# Designing a minibinder against a fungal membrane protein

The target is an integral membrane protein from Dikarya, or possibly one domain of it. Its site lies across helices, with aromatic and aliphatic side chains flanked by lysines and arginines.

Target sequence: MILLGAKLLRLCPVISSTASLLWAYDEYAFFSAWMHPAYRAQADALLPSWFKTWAPKGTRVLFTSFPMSLITGIATTFAHRESLEASGALKWYWLGVFFAFAHFFYGPTALGLLKAIREGEPNGQTTISMGKWLRMHKLRTITTDLPAFICFTIAAVT

Starting 65-residue minibinder: SDERKKSLEKVLKDGGSLSEKYTAFFALVFFGDDDDEEAWEVIFDFLDNLDPFEFFALAFFLVRL

Computed backbone of the complex, before any changes:
């Protein structure tokens, strides 16, 4: 019983960081489709409304899989500290936590750009704000979500 | 109900403590209707006005639950 719970907790960070990384890819893939030049004017006009209908779903993901990586990563380091030190996995859990935590430093910038999209800024040229968000999102994913996934994966197999 | 929803919206806008506001936030986000434009405007106004420290506190509030 305790051993099964310990194994499940140890796996949680890699599971939740995988979900977060897949979500980040899906966001990029689907949002970048709006940026095609052939329908820029239509995207500028429709994105504010479309984005308002999408945003509730994205908000729920933001407050589930992303904090779960932090919560379970930290919990694993405290619940299994001695065995993780012995195997060499402890440092990888802490690095994973560090990168997962770093995701949230992008929060104010990300929310500001999402607001600009919902409001059709600047001057109805919503694809400008979407382009800025996509560039921030790619940087955020490469510098935080991807490294976190890599670290938690190494930790889980060590 | 509509009355509980309006009470939660009021707490999120005008509530006294951060704990009350954060509880109302998560109740509206996870139990609210995706199509409720009024509620989601209140939710996004709350998020848009958080500083980075408050944003981290909100993200980690779930640990206390």
């Amino acid at each position: 019983m305790i051993l099964l719970g310990a194994k499940l907790l140890r796996l949680c960070p890699v599971i939740s960081s995988t979900a977060s990384l897949l979500w980040a890819y899906d966001e990029y893939a689907f949002f970048s489709a709006w940026m095609h030049p052939a329908y820029r004017a239509q995207a500028d006009a429709l994105l504010p409304s479309w984005f308002k209908t999408w945003a509730p779903k994205g908000t729920r993901v933001l407050f589930t899989s992303f904090p779960m990586s932090l919560i379970t990563g930290i919990a694993t380091t405290f619940a299994h500290r001695e065995s993780l030190e012995a195997s060499g996995a402890l440092k990888w859990y802490w690095l994973g936590v560090f990168f997962a935590f770093a995701h949230f430093f992008y929060g104010p910038t990300a929310l500001g750009l999402l607001k600009a999209i919902r409001e059709g800024e600047p001057n109805g040229q919503t694809t400008i704000s979407m382009g800025k968000w996509l560039r921030m999102h790619k940087l955020r994913t490469i510098t935080t979500d991807l490294p976190a996934f890599i670290c938690f994966t190494i930790a889980a197999v060590t | 109900s509509d009355e509980r929803k309006k009470s939660l919206e009021k707490v999120l806008k005008d509530g006294g403590s951060l704990s009350e506001k954060y509880t109302a936030f998560f109740a509206l986000v996870f139990f609210g209707d995706d199509d409720d434009e009024e509620a989601w405007e209140v939710i996004f106004d709350f998020l848009d006005n958080l500083d980075p420290f408050e944003f981290f506190a909100l993200a980690f509030f779930l640990v206390r639950l």

All structures and outcomes here come from computation, and none has been measured in an experiment.

At the start, binder Phe25, Phe26 and Phe30 in helix 2 gather around target Phe63. The following loop and helix 3 reach target Lys57, Arg60 and Arg118, while helix 4 lies against target Phe101 and Phe104. Each variant is made from, and compared with, the best design so far, called the baseline.

## Helix 4 and its neighbours

Q: Binder Phe44 touches target Ala55 and Arg118, Pro52 touches target Pro108, and Phe55 lies among target Phe63, Phe104, Gly107 and Leu111. What follows from Phe44 to Leu, Pro52 to Val and Phe55 to Trp?

A: The variant comes out ahead in the prediction and becomes the baseline. Trp55 adds target Leu62 and Pro108 and hydrogen bonds to the backbone of target Phe104. Leu44 keeps the same partners, while Val52 only grazes its own. Tryptophan's larger ring and NH donor plausibly help, though no mutation is tested alone.

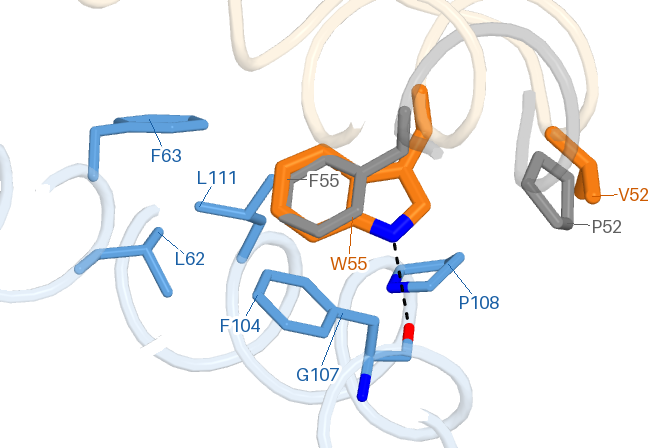
Phe55 to Trp and Pro52 to Val near target Phe63, Phe104 and Pro108, with old side chains gray, new ones orange and target residues blue. Dashes in these pictures mark polar contacts in a single prediction; the text follows the consensus of the predictions, so the two can differ.

Q: Binder Phe56 meets target Phe101, Phe104 and Phe105, Leu58 meets target Phe63, and Phe60 meets target Leu70, Phe101 and Phe104. How do Phe56 to Ala, Leu58 to Ile and Phe60 to Arg fare?

A: They are predicted to impair binding. Ile58 keeps its partner, but Ala56 retains only target Phe105 and Arg60 only target Phe101. Thinner packing over this aromatic patch is the likely cost.

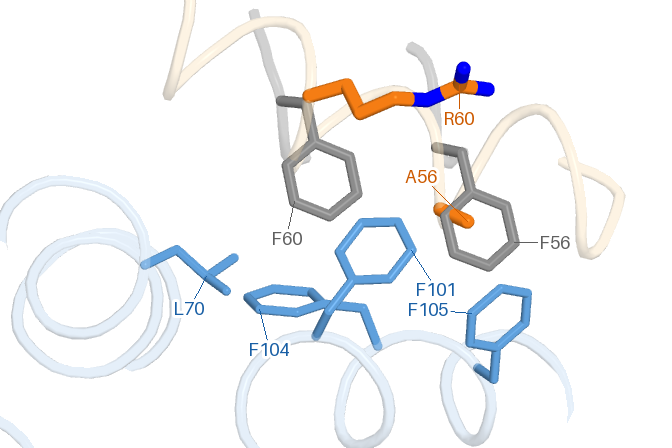
Phe56 to Ala and Phe60 to Arg beside target Leu70, Phe101, Phe104 and Phe105.

Q: At those same positions, facing the target's phenylalanines, what about Phe56 to Tyr, Leu58 to Ile and Phe60 to Tyr?

A: This set comes out behind in the prediction. Tyr56 keeps its packing and hydrogen bonds to the backbone of target Phe105, but Tyr60 has no stable contact and binder Ala59 leaves target Phe104. The lost packing may outweigh the new bond.

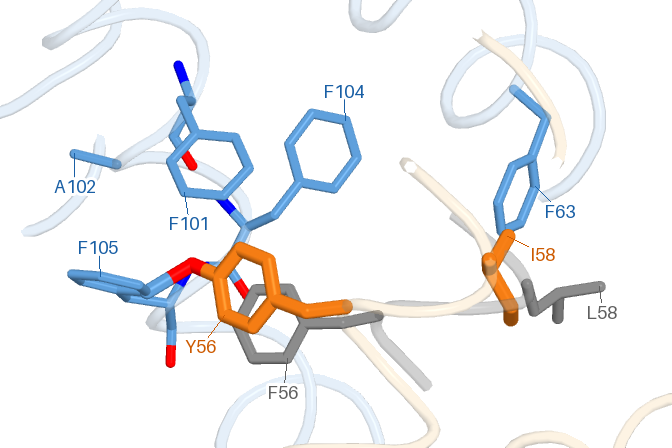
Phe56 to Tyr and Leu58 to Ile with target Phe63, Phe101, Phe104 and Phe105.

## Around target Pro56, Arg60 and Phe63

Q: Binder Phe25 rests against target Phe63. What does Phe25 to Val do?

A: It is predicted to impair binding. Val25 still reaches target Phe63, and binder Val29 and Leu47 join it, but binder Phe26 and Trp55 lose that ring. Phe25 seems to organize the packing of its neighbours.

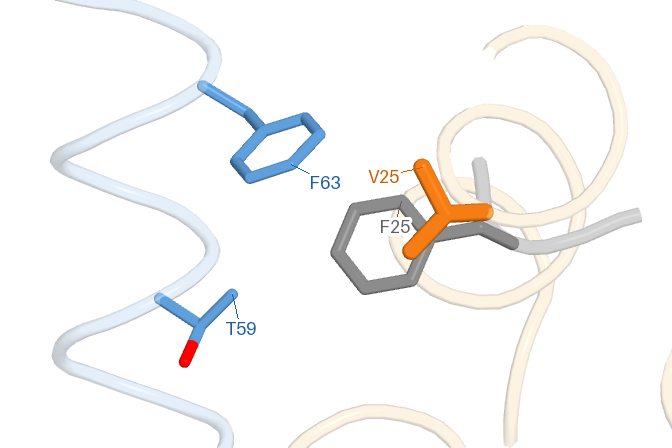
Phe25 to Val beside target Thr59 and Phe63.

Q: Binder Phe25 and Leu58 touch target Phe63, while Asp34 touches target Pro56 and forms salt bridges with target Lys57 and Arg60. What comes of Phe25 to Ile, Asp34 to Glu and Leu58 to Phe?

A: The prediction puts this variant far behind. Glu34 and Phe58 preserve the old contacts, but Ile25 and binder Trp55 both lose target Phe63. That suggests trouble in the aromatic cluster more than in the charge pairing.

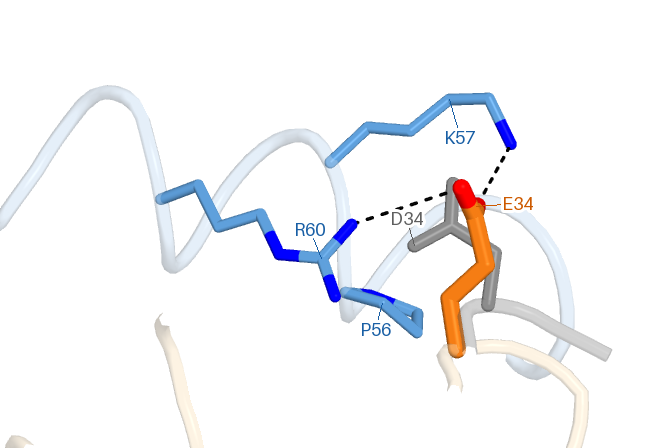
Asp34 to Glu with target Pro56, Lys57 and Arg60.

Q: Binder Trp40 covers target Pro56 and Thr59. How does Trp40 to Phe compare?

A: It comes out behind in the prediction. Phe40 trades target Thr59 for Thr53, and binder Asp34 loses target Pro56 and its salt bridge to Lys57. The larger ring may keep the nearby loop seated.

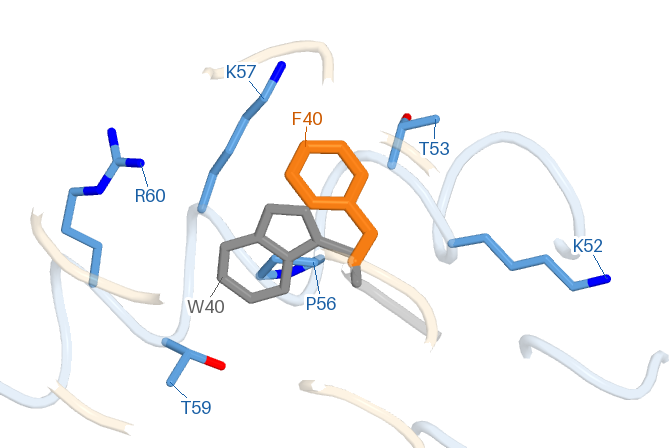
Trp40 to Phe among target Thr53, Pro56, Lys57 and Thr59.

Q: Binder Val29 touches target Thr59 and Arg60, Phe30 touches target Arg60, Phe63 and Thr64, and Phe60 touches target Leu70, Phe101 and Phe104. What about Val29 to Lys, Phe30 to Asn and Phe60 to Leu?

A: Together they are predicted to impair binding severely. The binder cannot be placed reliably, so no new contacts explain the result. A positive charge near target Arg60 and the loss of hydrophobic surface are both possible causes.

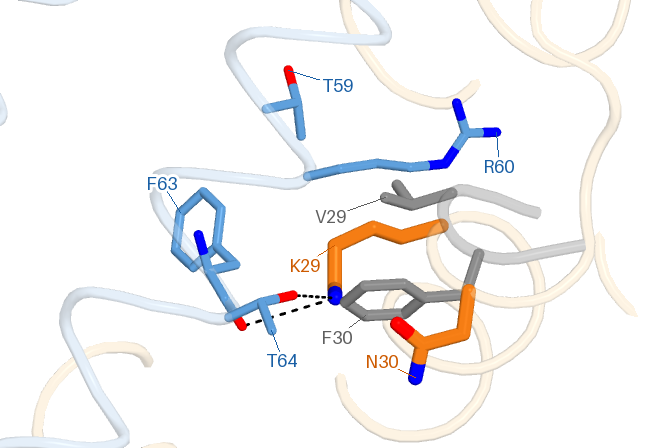
Val29 to Lys and Phe30 to Asn with target Thr59, Arg60, Phe63 and Thr64.

Q: Besides touching target Thr59 and Arg60, binder Val29 makes a backbone hydrogen bond with that arginine. Where does Val29 to Asp land?

A: Far behind in the prediction. Asp29 keeps the hydrogen bond and target Thr59, but stops packing against target Arg60 and forms no salt bridge. Its carboxylate probably gives up water without compensation.

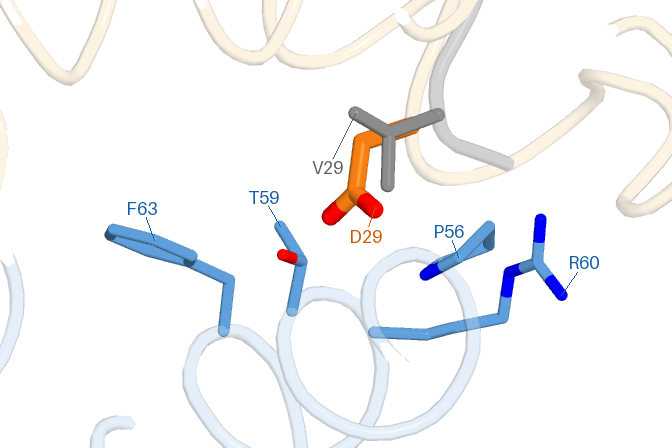
Val29 to Asp near target Thr59, Arg60 and Phe63.

## From target Arg118 to the aromatic patch

Q: Binder Phe26 contacts target Phe63, Leu44 contacts target Ala55 and Arg118, and Phe56 contacts target Phe101, Phe104 and Phe105. What follows from Phe26 to Leu, Leu44 to Arg and Phe56 to Tyr?

A: Predicted binding is impaired. Leu26 keeps its partner, Arg44 sits close to target Arg118, and Tyr56 holds only target Phe105, hydrogen bonding to its backbone. Charge repulsion and reduced aromatic packing could both contribute.

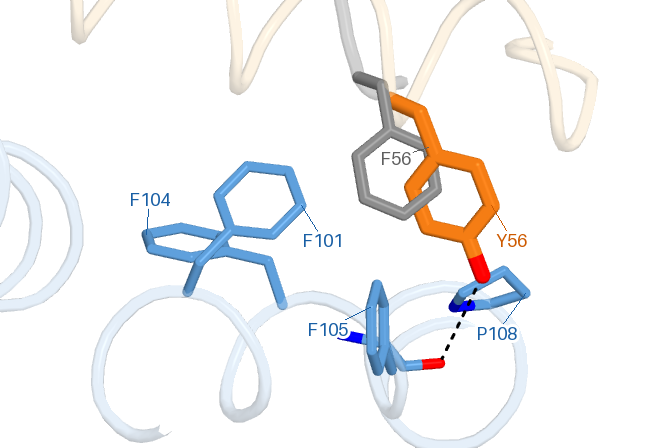
Phe56 to Tyr beside target Phe101, Phe104 and Phe105.

Q: Binder Leu58 lies on target Phe63, and Phe60 on target Leu70, Phe101 and Phe104. How do Leu58 to Arg and Phe60 to Asp fare?

A: They come out far behind in the prediction. Neither new residue holds a lasting contact, and binder Trp55 loses its hydrogen bond along with target Gly107 and Pro108. Charges appear poorly suited to this nonpolar face.

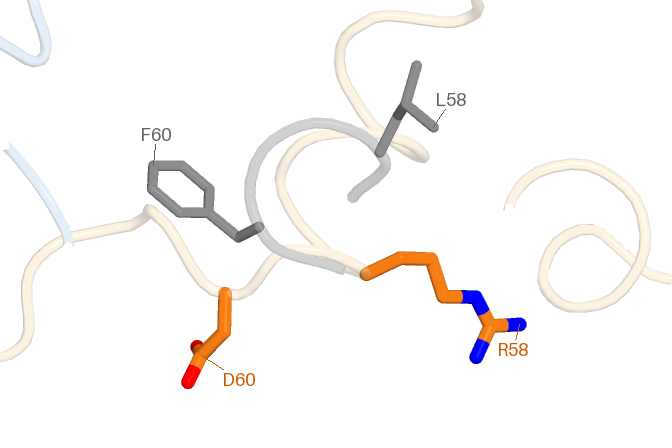
Phe60 to Asp and Leu58 to Arg, with the old binder overlaid on the new pose.

Q: Binder Leu62 touches target Phe63. What does Leu62 to Ser change?

A: The prediction is about level, so the baseline keeps leucine. Ser62 touches target Phe63 and also Pro67, suggesting that this position does not need a bulky side chain.

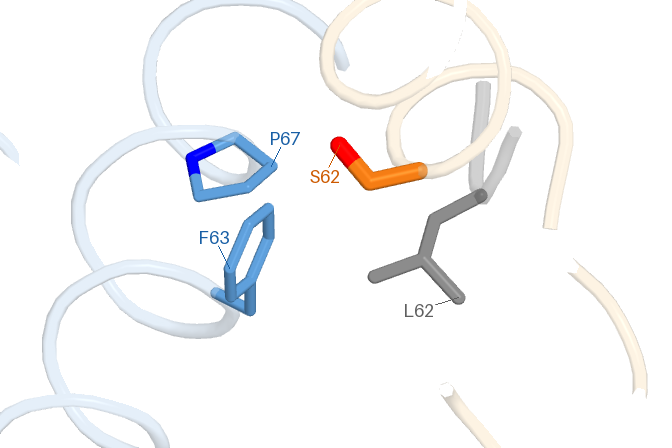
Leu62 to Ser with target Phe63 and Pro67.

Q: Binder Leu44 reaches target Ala55 and Arg118, and Phe60 reaches target Leu70, Phe101 and Phe104. What about Leu44 to Val with Phe60 to Val?

A: The pair is predicted to impair binding greatly. Val44 only brushes its partners, and Val60 makes just a faint contact with target Phe101. Valine is hydrophobic, but probably too short at one or both positions.

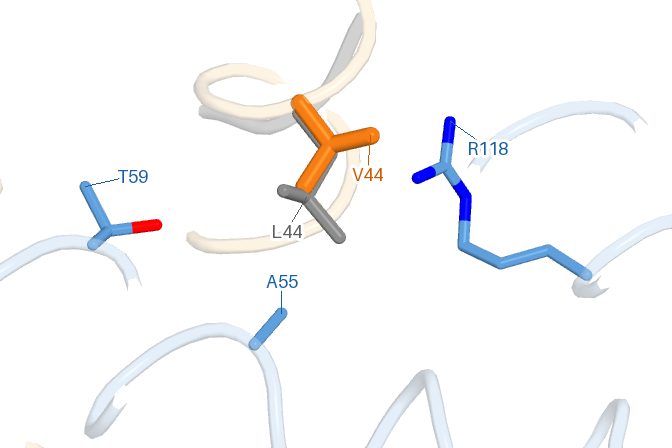
Leu44 to Val near target Ala55, Thr59 and Arg118.

Q: Binder Trp40 covers target Pro56 and Thr59, Asp48 touches target Lys115 and forms a salt bridge with target Arg118, and Leu58 meets target Phe63. What comes of Trp40 to Phe, Asp48 to Leu and Leu58 to Ile?

A: This variant falls far behind in the prediction, with no dependable arrangement from which to read contacts. Removing the acidic partner of target Arg118 may compound the cost already seen for Phe40 alone.

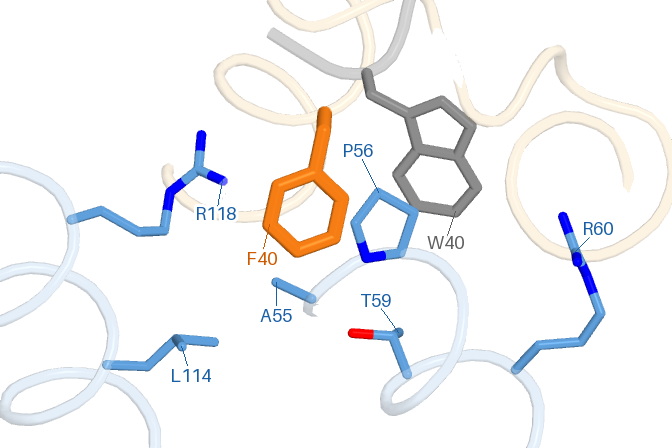
Trp40 to Phe with target Pro56, Thr59 and Arg118.

Q: With binder Leu44 and Asp48 against target Arg118, and Leu58 against target Phe63, how do Leu44 to Asn, Asp48 to Pro and Leu58 to His compare?

A: They are predicted to impair binding. Asn44 gains a backbone hydrogen bond with target Arg118 and His58 adds target Phe104, but Pro48 keeps only target Lys115. The missing salt bridge, proline's strain on a helix, and binder Asp45 nearing target Glu119 may all count against them.

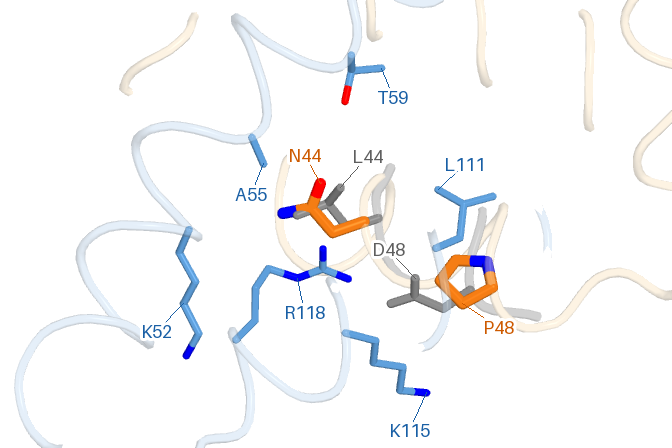
Leu44 to Asn and Asp48 to Pro near target Ala55, Lys115 and Arg118.

## Helices 2 and 4 across the target's central helix

Q: Binder Phe30 lies against target Arg60, Phe63 and Thr64. What does Phe30 to Trp do?

A: Predicted binding is essentially unchanged, and the baseline stays. Trp30 hydrogen bonds to target Thr64 and the backbone of target Phe63 in place of the old packing, apparently an even exchange.

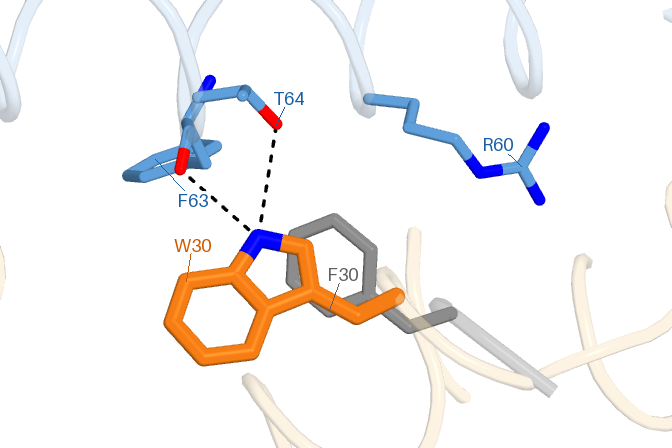
Phe30 to Trp beside target Arg60, Phe63 and Thr64.

Q: Binder Ala59 touches target Phe104. Where does Ala59 to Val land?

A: Ahead in the prediction, so Val59 joins the baseline. It still touches target Phe104, while binder Leu47 now reaches target Phe63 and Leu111. The added methyl groups probably fill spare room beside the ring.

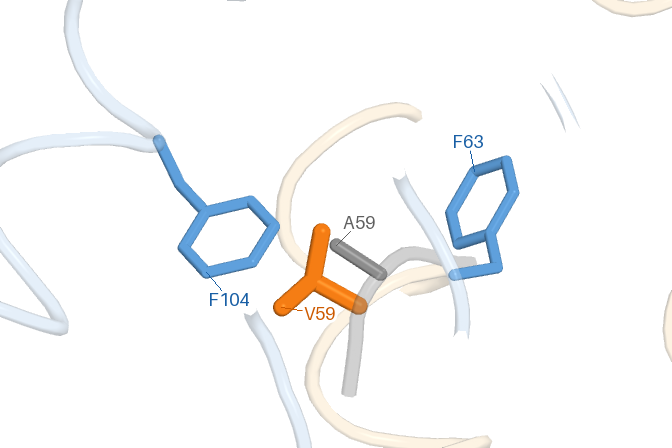
Ala59 to Val with target Phe63 and Phe104.

Q: Binder Phe25 meets target Phe63, Phe30 now meets target Phe63 and Thr64, and Trp40 meets target Pro56 and Thr59. What follows from Phe25 to Met, Phe30 to Trp and Trp40 to Phe?

A: The combination is predicted to impair binding sharply. Met25 keeps its partner and Trp30 makes its hydrogen bonds, but Phe40 loses target Thr59 and binder Trp55 stops packing against target Phe104. Since Trp30 alone is neutral on the earlier baseline, the other mutations are likelier causes.

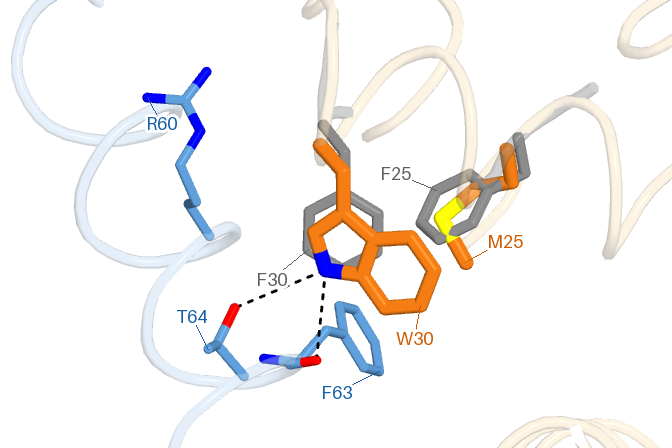
Phe30 to Trp and Phe25 to Met near target Arg60, Phe63 and Thr64.

Q: Binder Leu62 now contacts target Phe63 and Pro67, and binder Val63 contacts target Leu70 and Ile71. How do Leu62 to Ser and Val63 to Leu fare?

A: They are predicted to improve binding, and both enter the baseline. Ser62 keeps only target Phe63, while Leu63 spans target Pro67, Leu70 and Ile71. Given serine's earlier neutral result, leucine's longer reach is a plausible reason, although Leu63 is not tested alone.

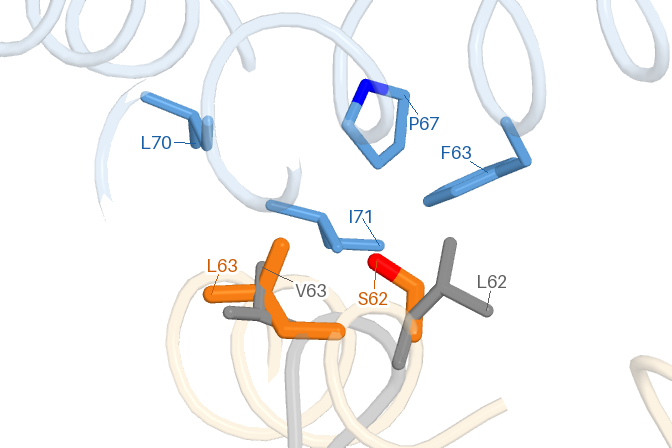
Val63 to Leu and Leu62 to Ser with target Phe63, Pro67, Leu70 and Ile71.

Q: Binder Asp14 has no regular partner on the target, and Phe60 now touches only target Phe101. What about Asp14 to Asn and Phe60 to Leu?

A: The variant comes out about even in the prediction and is not kept. Asn14 remains unengaged, and Leu60 just skims target Phe101. With Phe60 already touching less in this baseline, there may be little to lose.

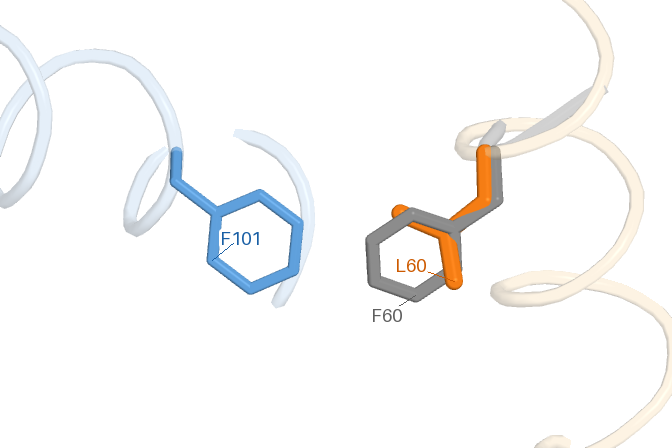
Phe60 to Leu beside target Phe101.

## The whole interface

The best design carries Phe44 to Leu, Pro52 to Val, Phe55 to Trp, Ala59 to Val, Leu62 to Ser and Val63 to Leu. It comes out far ahead of the start in the prediction, with a confidently modelled interface.

Final sequence: SDERKKSLEKVLKDGGSLSEKYTAFFALVFFGDDDDEEAWEVILDFLDNLDVFEWFALVFFSLRL

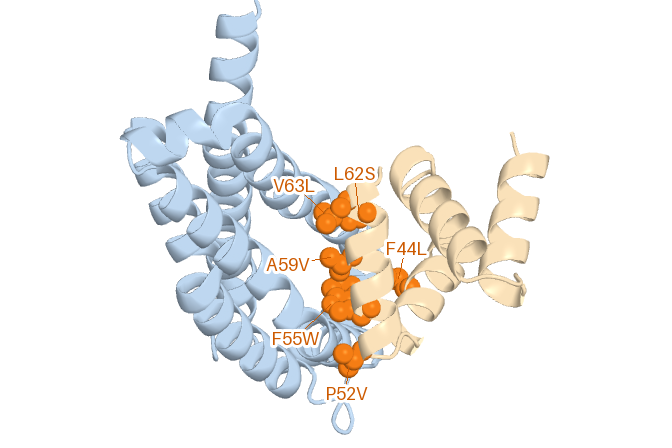
The final complex, with the target pale blue, the binder pale orange and side chains that differ from the start as orange spheres.

The predictions favor a hydrophobic face that surrounds target Phe63 with binder Phe25, Phe26, Phe30, Trp55 and Leu58. Along binder helix 4, they favor Trp55, Phe56 and Val59 against target Phe104, and Leu63 against target Pro67, Leu70 and Ile71. Toward the edges, they favor binder Val29 and Trp40 on target Thr59, with binder Leu44 beside target Arg118, and retain binder Asp34 and Asp48 opposite the target's positive charges.

Binder position 30 tolerates tryptophan, 62 tolerates serine, and 60 tolerates leucine in the final design. The predictions argue against shrinking binder Phe25 or Trp40, or putting a charge at binder position 29. Less directly, since these mutations come in groups, they also disfavor charges at binder positions 58 and 60, alanine or tyrosine at 56, valine at 44 and 60, an arginine facing target Arg118, and removing that residue's acidic partner.